Nanobody mutations against a Flavobacterium DUF4890 domain-containing protein

Target, the DUF4890 domain-containing protein: MKNLFATLFAFCISFTAVQAQEKTADKAPQEKTMSKEEKEAAKAKKEADLQEAFKVAGLTAEEQQLVRKSAAARSAFSRKLKEDTSLSDEERKAKDREFVISENDNLKEKLGDEKFKAFKGAQKAQKAQKEAAQPK

Starting nanobody, numbered sequentially rather than by an antibody scheme: EVQLVESGGGVVQPGGSLRLSCAASGFTFSDSNMSWVRQAPGKGPEWVSSIINRSNYTMYADSVKGRFTISRDNSKNTLYLQMNSLRPEDTALYYCAKDNDYTDGWERSSQGTLVTVSS

The two are predicted to dock like this:
Amino acid sequence: MKNLFATLFAFCISFTAVQAQEKTADKAPQEKTMSKEEKEAAKAKKEADLQEAFKVAGLTAEEQQLVRKSAAARSAFSRKLKEDTSLSDEERKAKDREFVISENDNLKEKLGDEKFKAFKGAQKAQKAQKEAAQPK
Amino acid sequence: EVQLVESGGGVVQPGGSLRLSCAASGFTFSDSNMSWVRQAPGKGPEWVSSIINRSNYTMYADSVKGRFTISRDNSKNTLYLQMNSLRPEDTALYYCAKDNDYTDGWERSSQGTLVTVSS
């Protein structure tokens, strides 16, 4: 019987590698504020990627709306957690993780397994492509 | 359980070609999104390419676009990577990987297949 993806957790590029990428992604050479043109380009790229993932997964207009509502809910919850000064960093991360898992379970139920896998797979590949394009 | 076995690596000259294969078992291959990841000596893992099962949608790292082609044969439970116009910087241990439905990670074998590009 397979162990509950313990091997997969180690495969996730070892915890250290993932942490290094997170630190580098936001604090890379672009530490200063972005120009208006850079902000607009980043927003347009994010929207284009989302539309491509919708197309890849074959999401209907209603299903696309469910995804957008879930993303908005995640952003709102994350802000609520940051504003709560009574939470430690560990408590904040745990609550955020629980919320994300719950939202993913809901999307999987509403989209169906095949569409959910295709949508998440497309987003994962887009993230990997973006990371591979950065100077290293 | 999930098993992924890579083959087809070897030593080639710059400009040469290789075709990597990945034999998959222990899961429903046709339902899975699959990727190739490589790791050069002394460096961290680098994503190379992905294929999304539902649409056969493919994506590539900029460094390999136009030279590498990912494909799959669901009747043989096999993933392929056709690598053309190989360069010394393509030298690496190549792994195939299956998307993990429960996390944002990938499940890959521990072995991989070695590709060495040198004159």
């Amino acid at each position: 019987m397979k162990n509950l993806f313990a091997t997969l957790f180690a495969f996730c590029i070892s915890f250290t590698a993932v942490q290094a990428q997170e630190k580098t992604a936001d604090k890379a050479p672009q530490e200063k504020t972005m120009s208006k043109e850079e902000k607009e380009a980043a927003k347009a790229k994010k929207e284009a990627d989302l539309q491509e993932a919708f197309k890849v997964a074959g999401l209907t207009a209603e299903e696309q709306q469910l995804v957008r509502k879930s993303a908005a809910a995640r952003s709102a919850f994350s802000r609520k957690l940051k504003e709560d000064t009574s939470l430690s960093d560990e408590e904040r991360k745990a609550k955020d993780r629980e919320f994300v898992i719950s939202e993913n379970d809901n999307l999987k139920e509403k989209l169906g397994d095949e569409k959910f896998k295709a949508f998440k797979g497309a987003q994962k590949a887009q993230k990997a492509q973006k990371e591979a394009a950065q100077p290293k | 359980e999930v098993q992924l076995v890579e083959s087809g690596g070897g030593v080639v000259q710059p400009g040469g070609s290789l075709r990597l294969s990945c034999a998959a078992s222990g899961f429903t291959f046709s339902d899975s999104n699959m990727s190739w990841v490589r790791q050069a000596p002394g460096k961290g893992p680098e994503w190379v390419s992905s294929i999304i099962n539902r649409s056969n949608y493919t994506m590539y790292a900029d460094s390999v676009k136009g030279r590498f082609t990912i494909s799959r044969d669901n009747s043989k439970n096999t993933l392929y990577l056709q690598m053309n116009s190989l360069r010394p910087e393509d030298t690496a241990l190549y792994y195939c990987a299956k998307d993990n439905d429960y996390t944002d990670g990938w499940e890959r074998s521990s072995q991989g297949t070695l590709v060495t590009v040198s004159s």

Every structure and every effect on binding here came from a computational prediction, and none was measured.

The first mutant was N100I, and per the model, binding moved neither up nor down from the start. The binder's Asn100 had only grazed target Lys124, whereas Ile100 hydrogen-bonded to it through its backbone, which requires no particular side chain. The pose shifted and binder Tyr102 and Thr103 picked up contacts, but without a net benefit, so the starting design stayed.

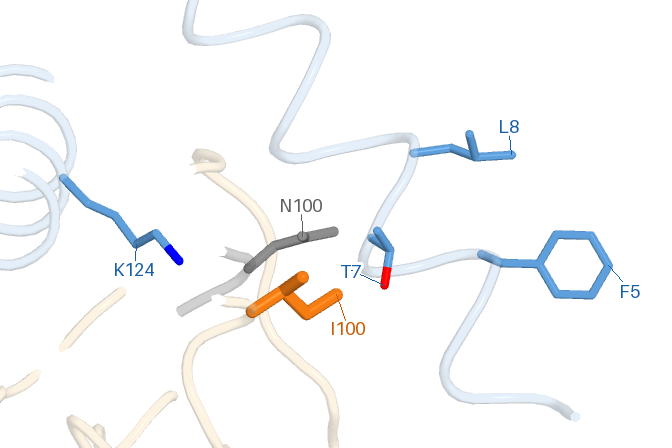
N100I, with the old side chain in gray, the new one in orange, and target Phe5, Thr7, Leu8 and Lys124 in blue. Here and below, any dashes link polar atoms that lie close in one sampled model; a bond that most other predictions lack is treated as absent in the text.

As a variant of the starting design, Y57L was predicted to be a weaker binder. Binder Tyr57 had hydrogen-bonded to target Glu52 and rested against Val56. Leucine, shorter and without a hydroxyl, only brushed target Val56 and Ala118. The pose shifted and the binder's Ile52 and Arg54 lost contacts too, suggesting that the tyrosine helped seat this whole loop. It was retained.

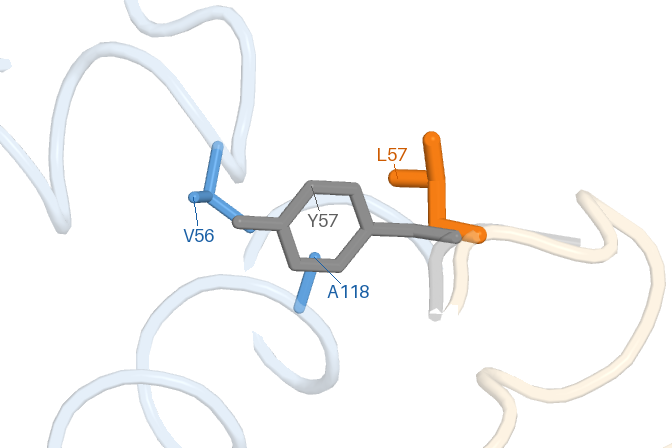
Y57L beside target Val56 and Ala118, with the old binder laid onto the new pose.

For D101E, the computed verdict was favorable. Binder Asp101 had packed against target Lys117 alone, while glutamate also reached Phe116 and Lys120. The backbones of binder Asn100 and Thr103 gained hydrogen bonds to target Lys124. Since the charge was unchanged, the extra methylene probably supplied useful reach. This mutant became the best design so far.

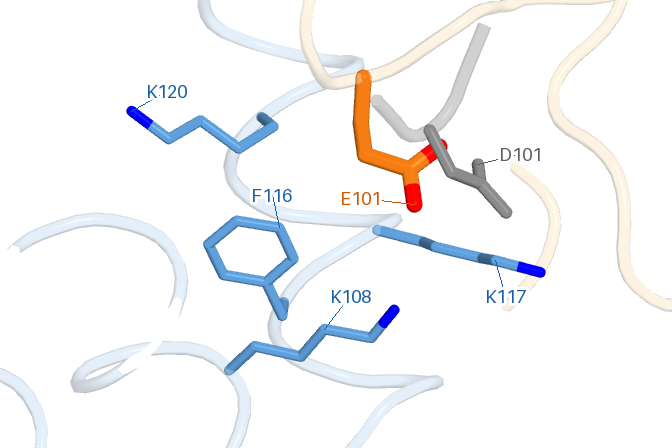
D101E with target Lys108, Phe116, Lys117 and Lys120.

With I52Y added, the binder was expected to bind far less avidly, and the mutation was dropped. Binder Ile52 had sat against target Val56, Ala118 and Gly121. The mutant could not be placed reliably, so there were no new contacts to interpret. Alanine and glycine let a partner come very close to a helix, plausibly leaving no room for an aromatic ring.

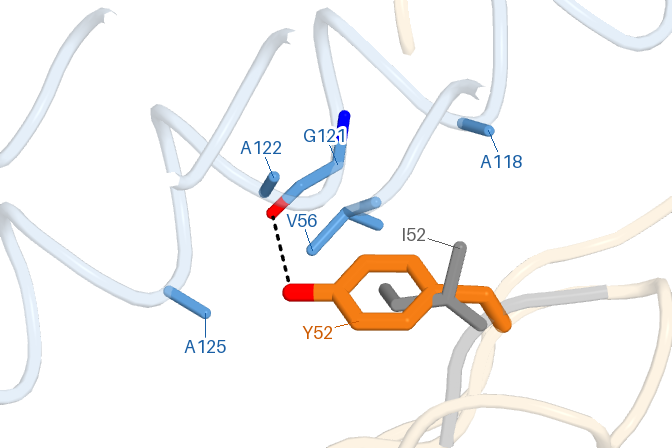
I52Y with target Val56, Ala118, Gly121, Ala122 and Ala125.

With E101D and Y102D in place, the binder underperformed the best design so far in the prediction. Binder Asp101 formed a salt bridge with target Lys117 but no longer reached Phe116 or Lys120. Binder Tyr102 had lain against target Asn104 and Phe116 and hydrogen-bonded to Asp105, whereas aspartate found no stable partner. The pose shifted, either mutation could have contributed to the loss, and neither was kept.

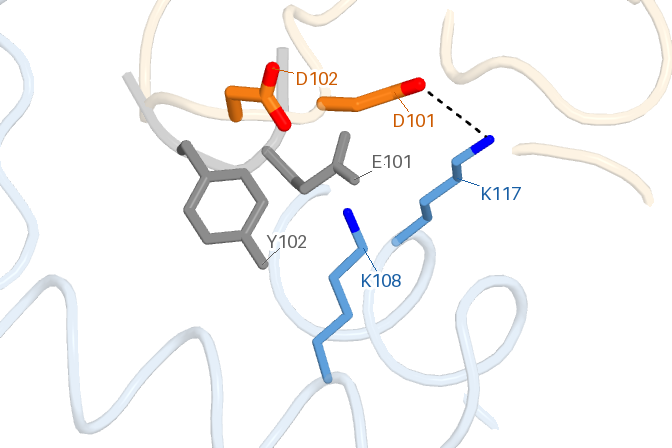
E101D and Y102D near target Lys108 and Lys117, with the old binder laid onto the new pose.

After D99K, modelled binding fell sharply relative to the best design so far. Binder Asp99 had formed a salt bridge with target Lys124, and the lysine mutant had no dependable pose. Reversing the charge likely turned an attraction into a repulsion, at a target residue that also bonded to the binder's backbone. Asp99 stayed.

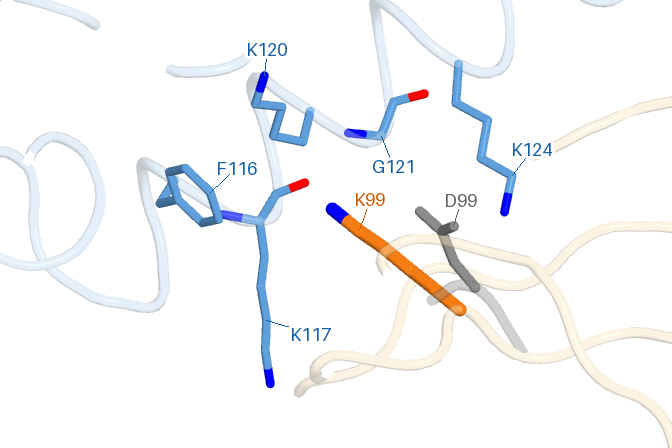
D99K laid onto the earlier design's pose, with target Phe116, Lys117, Lys120, Gly121 and Lys124.

The mutant combining D99A and Y102N was a weaker predicted binder than the best design so far. Binder Ala99 could not keep the salt bridge to target Lys124, and binder Asn102 traded the tyrosine's contacts for a glancing touch on target Lys108. In the shifted pose, binder Asp104 also lost its salt bridge to target Lys127. The cost could not be divided between the mutations, and both were discarded.

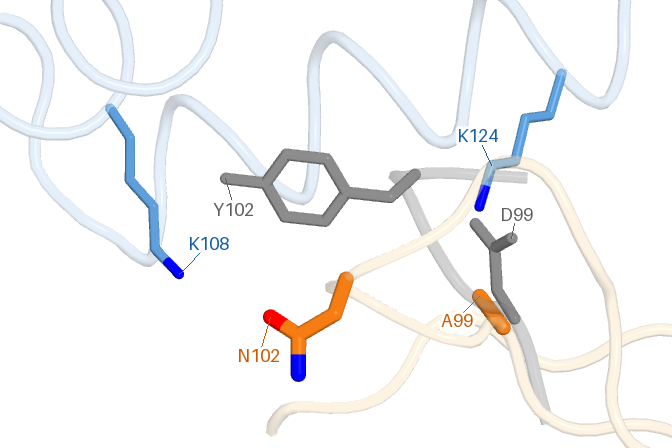
D99A and Y102N near target Lys108 and Lys124, with the old binder laid onto the new pose.

For W106R, the model's verdict was strongly unfavorable. Binder Trp106 had leaned on target Lys124, and with arginine no trustworthy complex emerged. An aromatic ring can cover the hydrocarbon stretch of a lysine, so the mutation may have removed that cover while bringing two positive charges together. It was not carried forward.

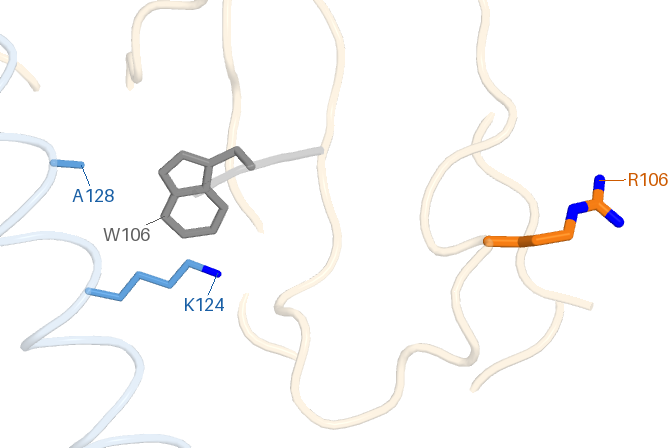
W106R laid onto the earlier design's pose, with target Lys124 and Ala128.

With T103Y, the binder was expected to bind much as before. Both threonine and tyrosine at this binder position hydrogen-bonded to target Lys124 through the main chain, which probably explains why a much larger side chain made so little difference. The best design so far still carried only D101E.

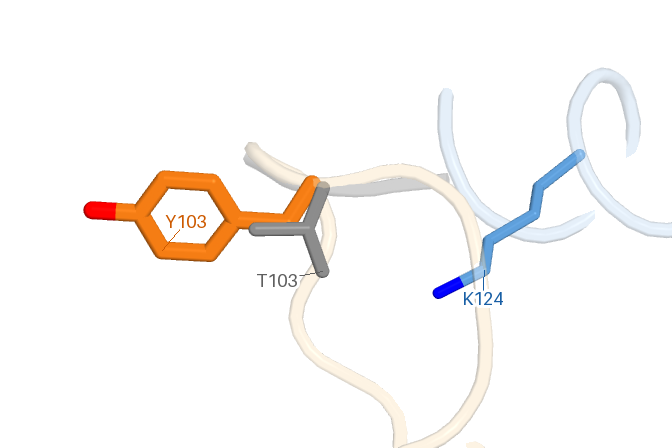
T103Y with target Lys124.

With N53R in place, the binder fell short of the best design so far in the model. Binder Asn53 had made only faint contact with target Glu114, Lys117 and Ala118. Arginine merely skimmed the first two, formed no salt bridge with the glutamate, and came with a shift in pose. Its length or its charge near target Lys117 may have been awkward, and it was set aside.

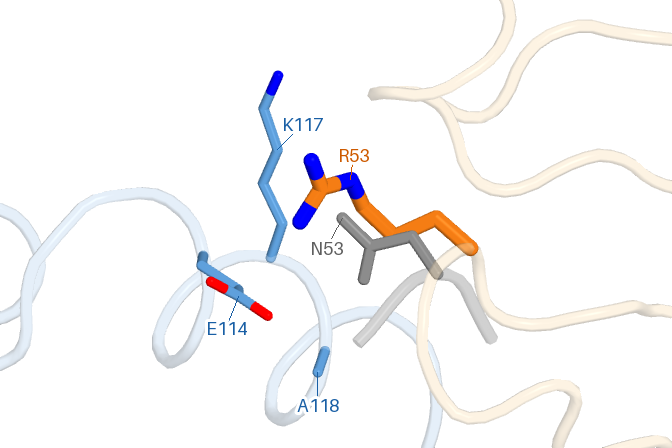
N53R with target Glu114, Lys117 and Ala118.

After I52V and N53I together, predicted binding moved upward. Binder Val52 kept target Ala118 and Gly121 but let go of Val56, while binder Ile53 packed against target Glu114, Lys117 and Ala118, which asparagine had hardly reached. The backbone of binder Asp31 gained a hydrogen bond to target Lys117, and binder Arg54 settled against target Ala57. A hydrophobic side chain plausibly suited the alanine and the carbon stems of its charged neighbors, though neither mutation was tested alone. Both joined the best design so far.

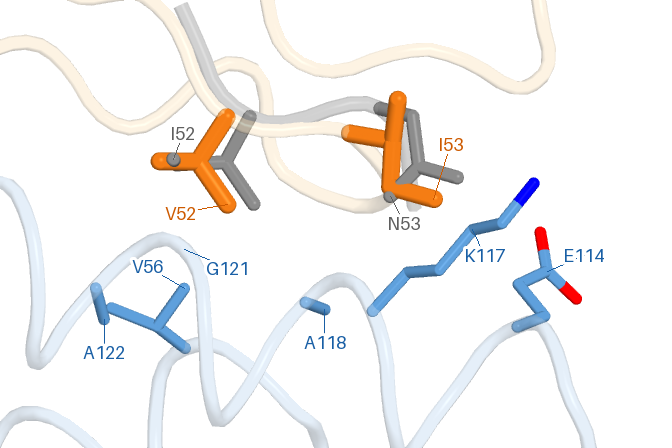
I52V and N53I with target Val56, Glu114, Lys117, Ala118, Gly121 and Ala122.

As a variant of that design, R54G was predicted to be about equally effective. Binder Arg54 had formed a salt bridge with target Glu114, hydrogen-bonded to the backbone of Ala57, and packed against Ala57, Lys115 and Ala118. Glycine left only a trace of contact with Glu114, and binder Tyr57 lost its hydrogen bond to target Glu52. The contacts did not explain why so much could go at no evident cost. Arg54 was left in place.

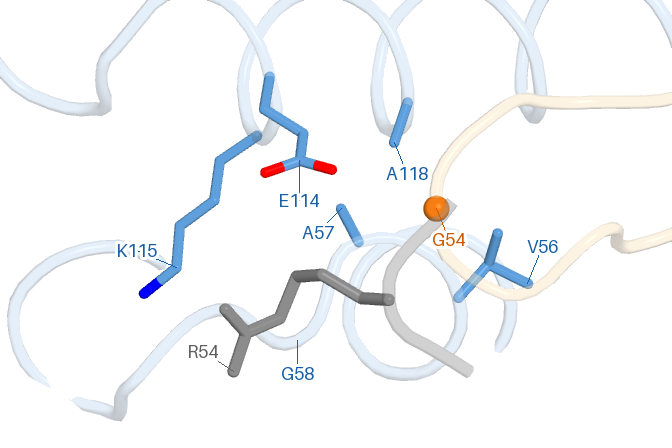
R54G with target Val56, Ala57, Gly58, Glu114, Lys115 and Ala118.

For W106F, the computed verdict was favorable. Binder Phe106 lay against target Lys124 and Ala128 just as tryptophan had. Elsewhere, binder Asp99 regained its salt bridge to target Lys124, absent in the preceding best design, and binder Tyr102 added contact with target Ile101, although binder Arg54 left target Lys115. The smaller ring may have let the loop settle more comfortably while preserving aromatic packing. W106F was carried forward.

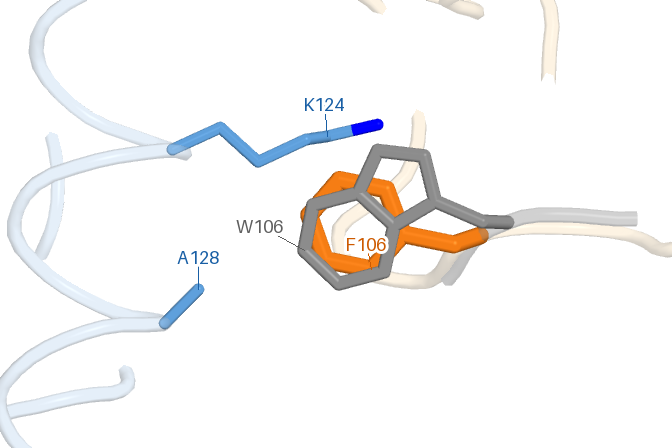
W106F with target Lys124 and Ala128.

With I53N and S55R, the binder was expected to hold the target less tightly. Binder Arg55 packed against target Val56, Ala57 and Ala118, far more than serine had managed, but binder Asn53 again barely reached target Glu114, Lys117 and Ala118. The binder's Asp31, Asp99 and Glu101 also lost contacts. This fitted a useful role for Ile53, although harm from Arg55 could not be excluded. Neither mutation was kept.

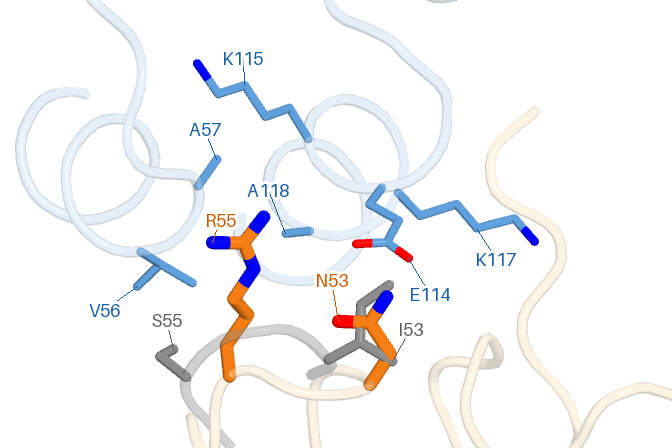
I53N and S55R with target Val56, Ala57, Glu114, Lys115, Lys117 and Ala118.

With Y57T and Y102V in place, the binder trailed the best design so far in the prediction, and it took up a different pose. Binder Tyr57 had engaged target Glu52, Val56 and Ala122, whereas threonine met Lys108 and Lys117. Binder Tyr102 had engaged target Ile101, Asn104, Asp105 and Phe116, whereas valine met Asp96 and Val100. The tyrosines may together have fixed the binder's orientation, and both were retained.

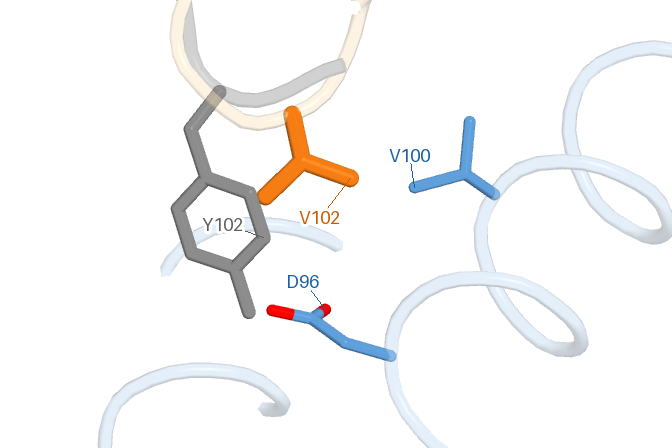
Y102V near target Asp96 and Val100, with the old binder laid onto the new pose.

Per the model, binding after E101M moved downward. Binder Met101 touched target Phe116, Lys117 and Lys120 as glutamate had, but neighboring binder Tyr102 lost its packing against target Ile101, Asp105 and Phe116. Aspartate had offered the charge without the length, and methionine the length without the charge, so this lysine-rich patch seemed to favor both together. Glu101 stayed.

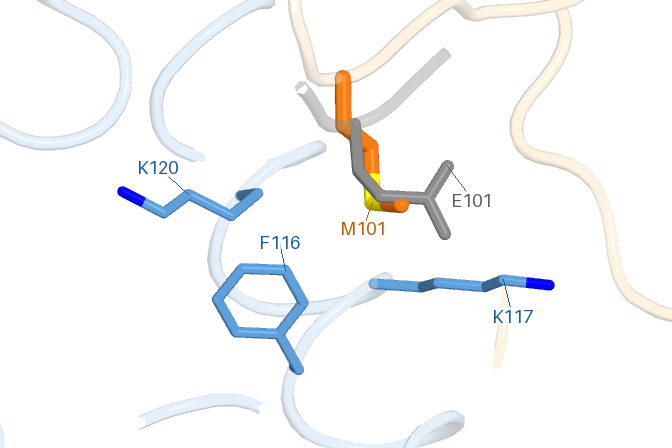
E101M with target Phe116, Lys117 and Lys120.

As a variant of the best design so far, G105D with F106M was a far weaker predicted binder. The backbone of binder Gly105 had hydrogen-bonded to target Lys124, and binder Phe106 had covered target Lys124 and Ala128. Neither replacement held a lasting contact. Binder Glu101 gained a salt bridge to target Lys108, but both it and binder Tyr102 lost packing. The loop may have needed glycine's backbone freedom, the aromatic ring, or both, and the pair was rejected.

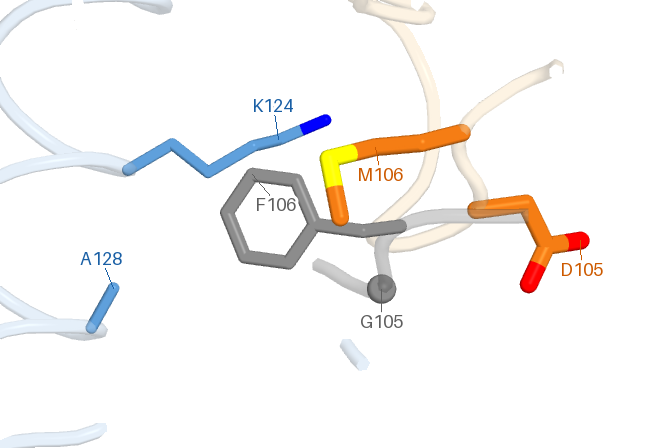
G105D and F106M with target Lys124 and Ala128.

The best design overall carried I52V, N53I, D101E and W106F. It was predicted to bind far better than the start, with a confidently modelled interface.

Final nanobody: EVQLVESGGGVVQPGGSLRLSCAASGFTFSDSNMSWVRQAPGKGPEWVSSIVIRSNYTMYADSVKGRFTISRDNSKNTLYLQMNSLRPEDTALYYCAKDNEYTDGFERSSQGTLVTVSS

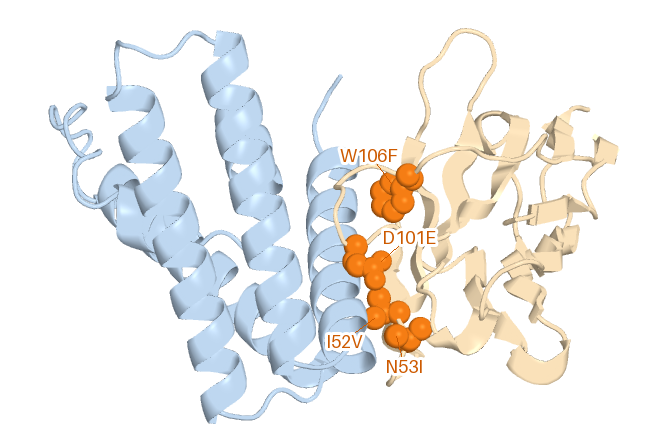
The whole final complex, with the target in pale blue, the binder in pale orange, and the side chains that differ from the start as orange spheres.

The predictions favored a binder that wrapped the target's lysine-rich helix in acidic side chains and backbone hydrogen bonds. Target Lys124 was the hub, held by the binder's Asp99, the backbones of its Asn100, Thr103 and Gly105, and a ring at position 106, where phenylalanine did better than tryptophan. Binder Asp104 paired with target Lys127, and binder position 101 did best with glutamate, long and acidic, beside target Lys117 and Lys120.

Around target Ala118 and Gly121, the preferred combination was a compact aliphatic pair, binder Val52 and Ile53. Binder Tyr57 and Tyr102 each combined ring packing with a hydrogen bond to a target acid, and every mutant lacking either fared worse, although Tyr102 was never changed alone. Binder positions 54, 100 and 103 each tolerated the one replacement tried, while the binder's Trp47, Met59 and Tyr60 contacted the helix around target Gln129 but went untested.

The model argued against positive charge at binder positions 53, 99 and 106, a bulky ring at 52, and replacing Gly105 and Phe106 together. Extra contacts alone did not guarantee better predicted binding, and the favored mutations were mostly modest adjustments of size and reach.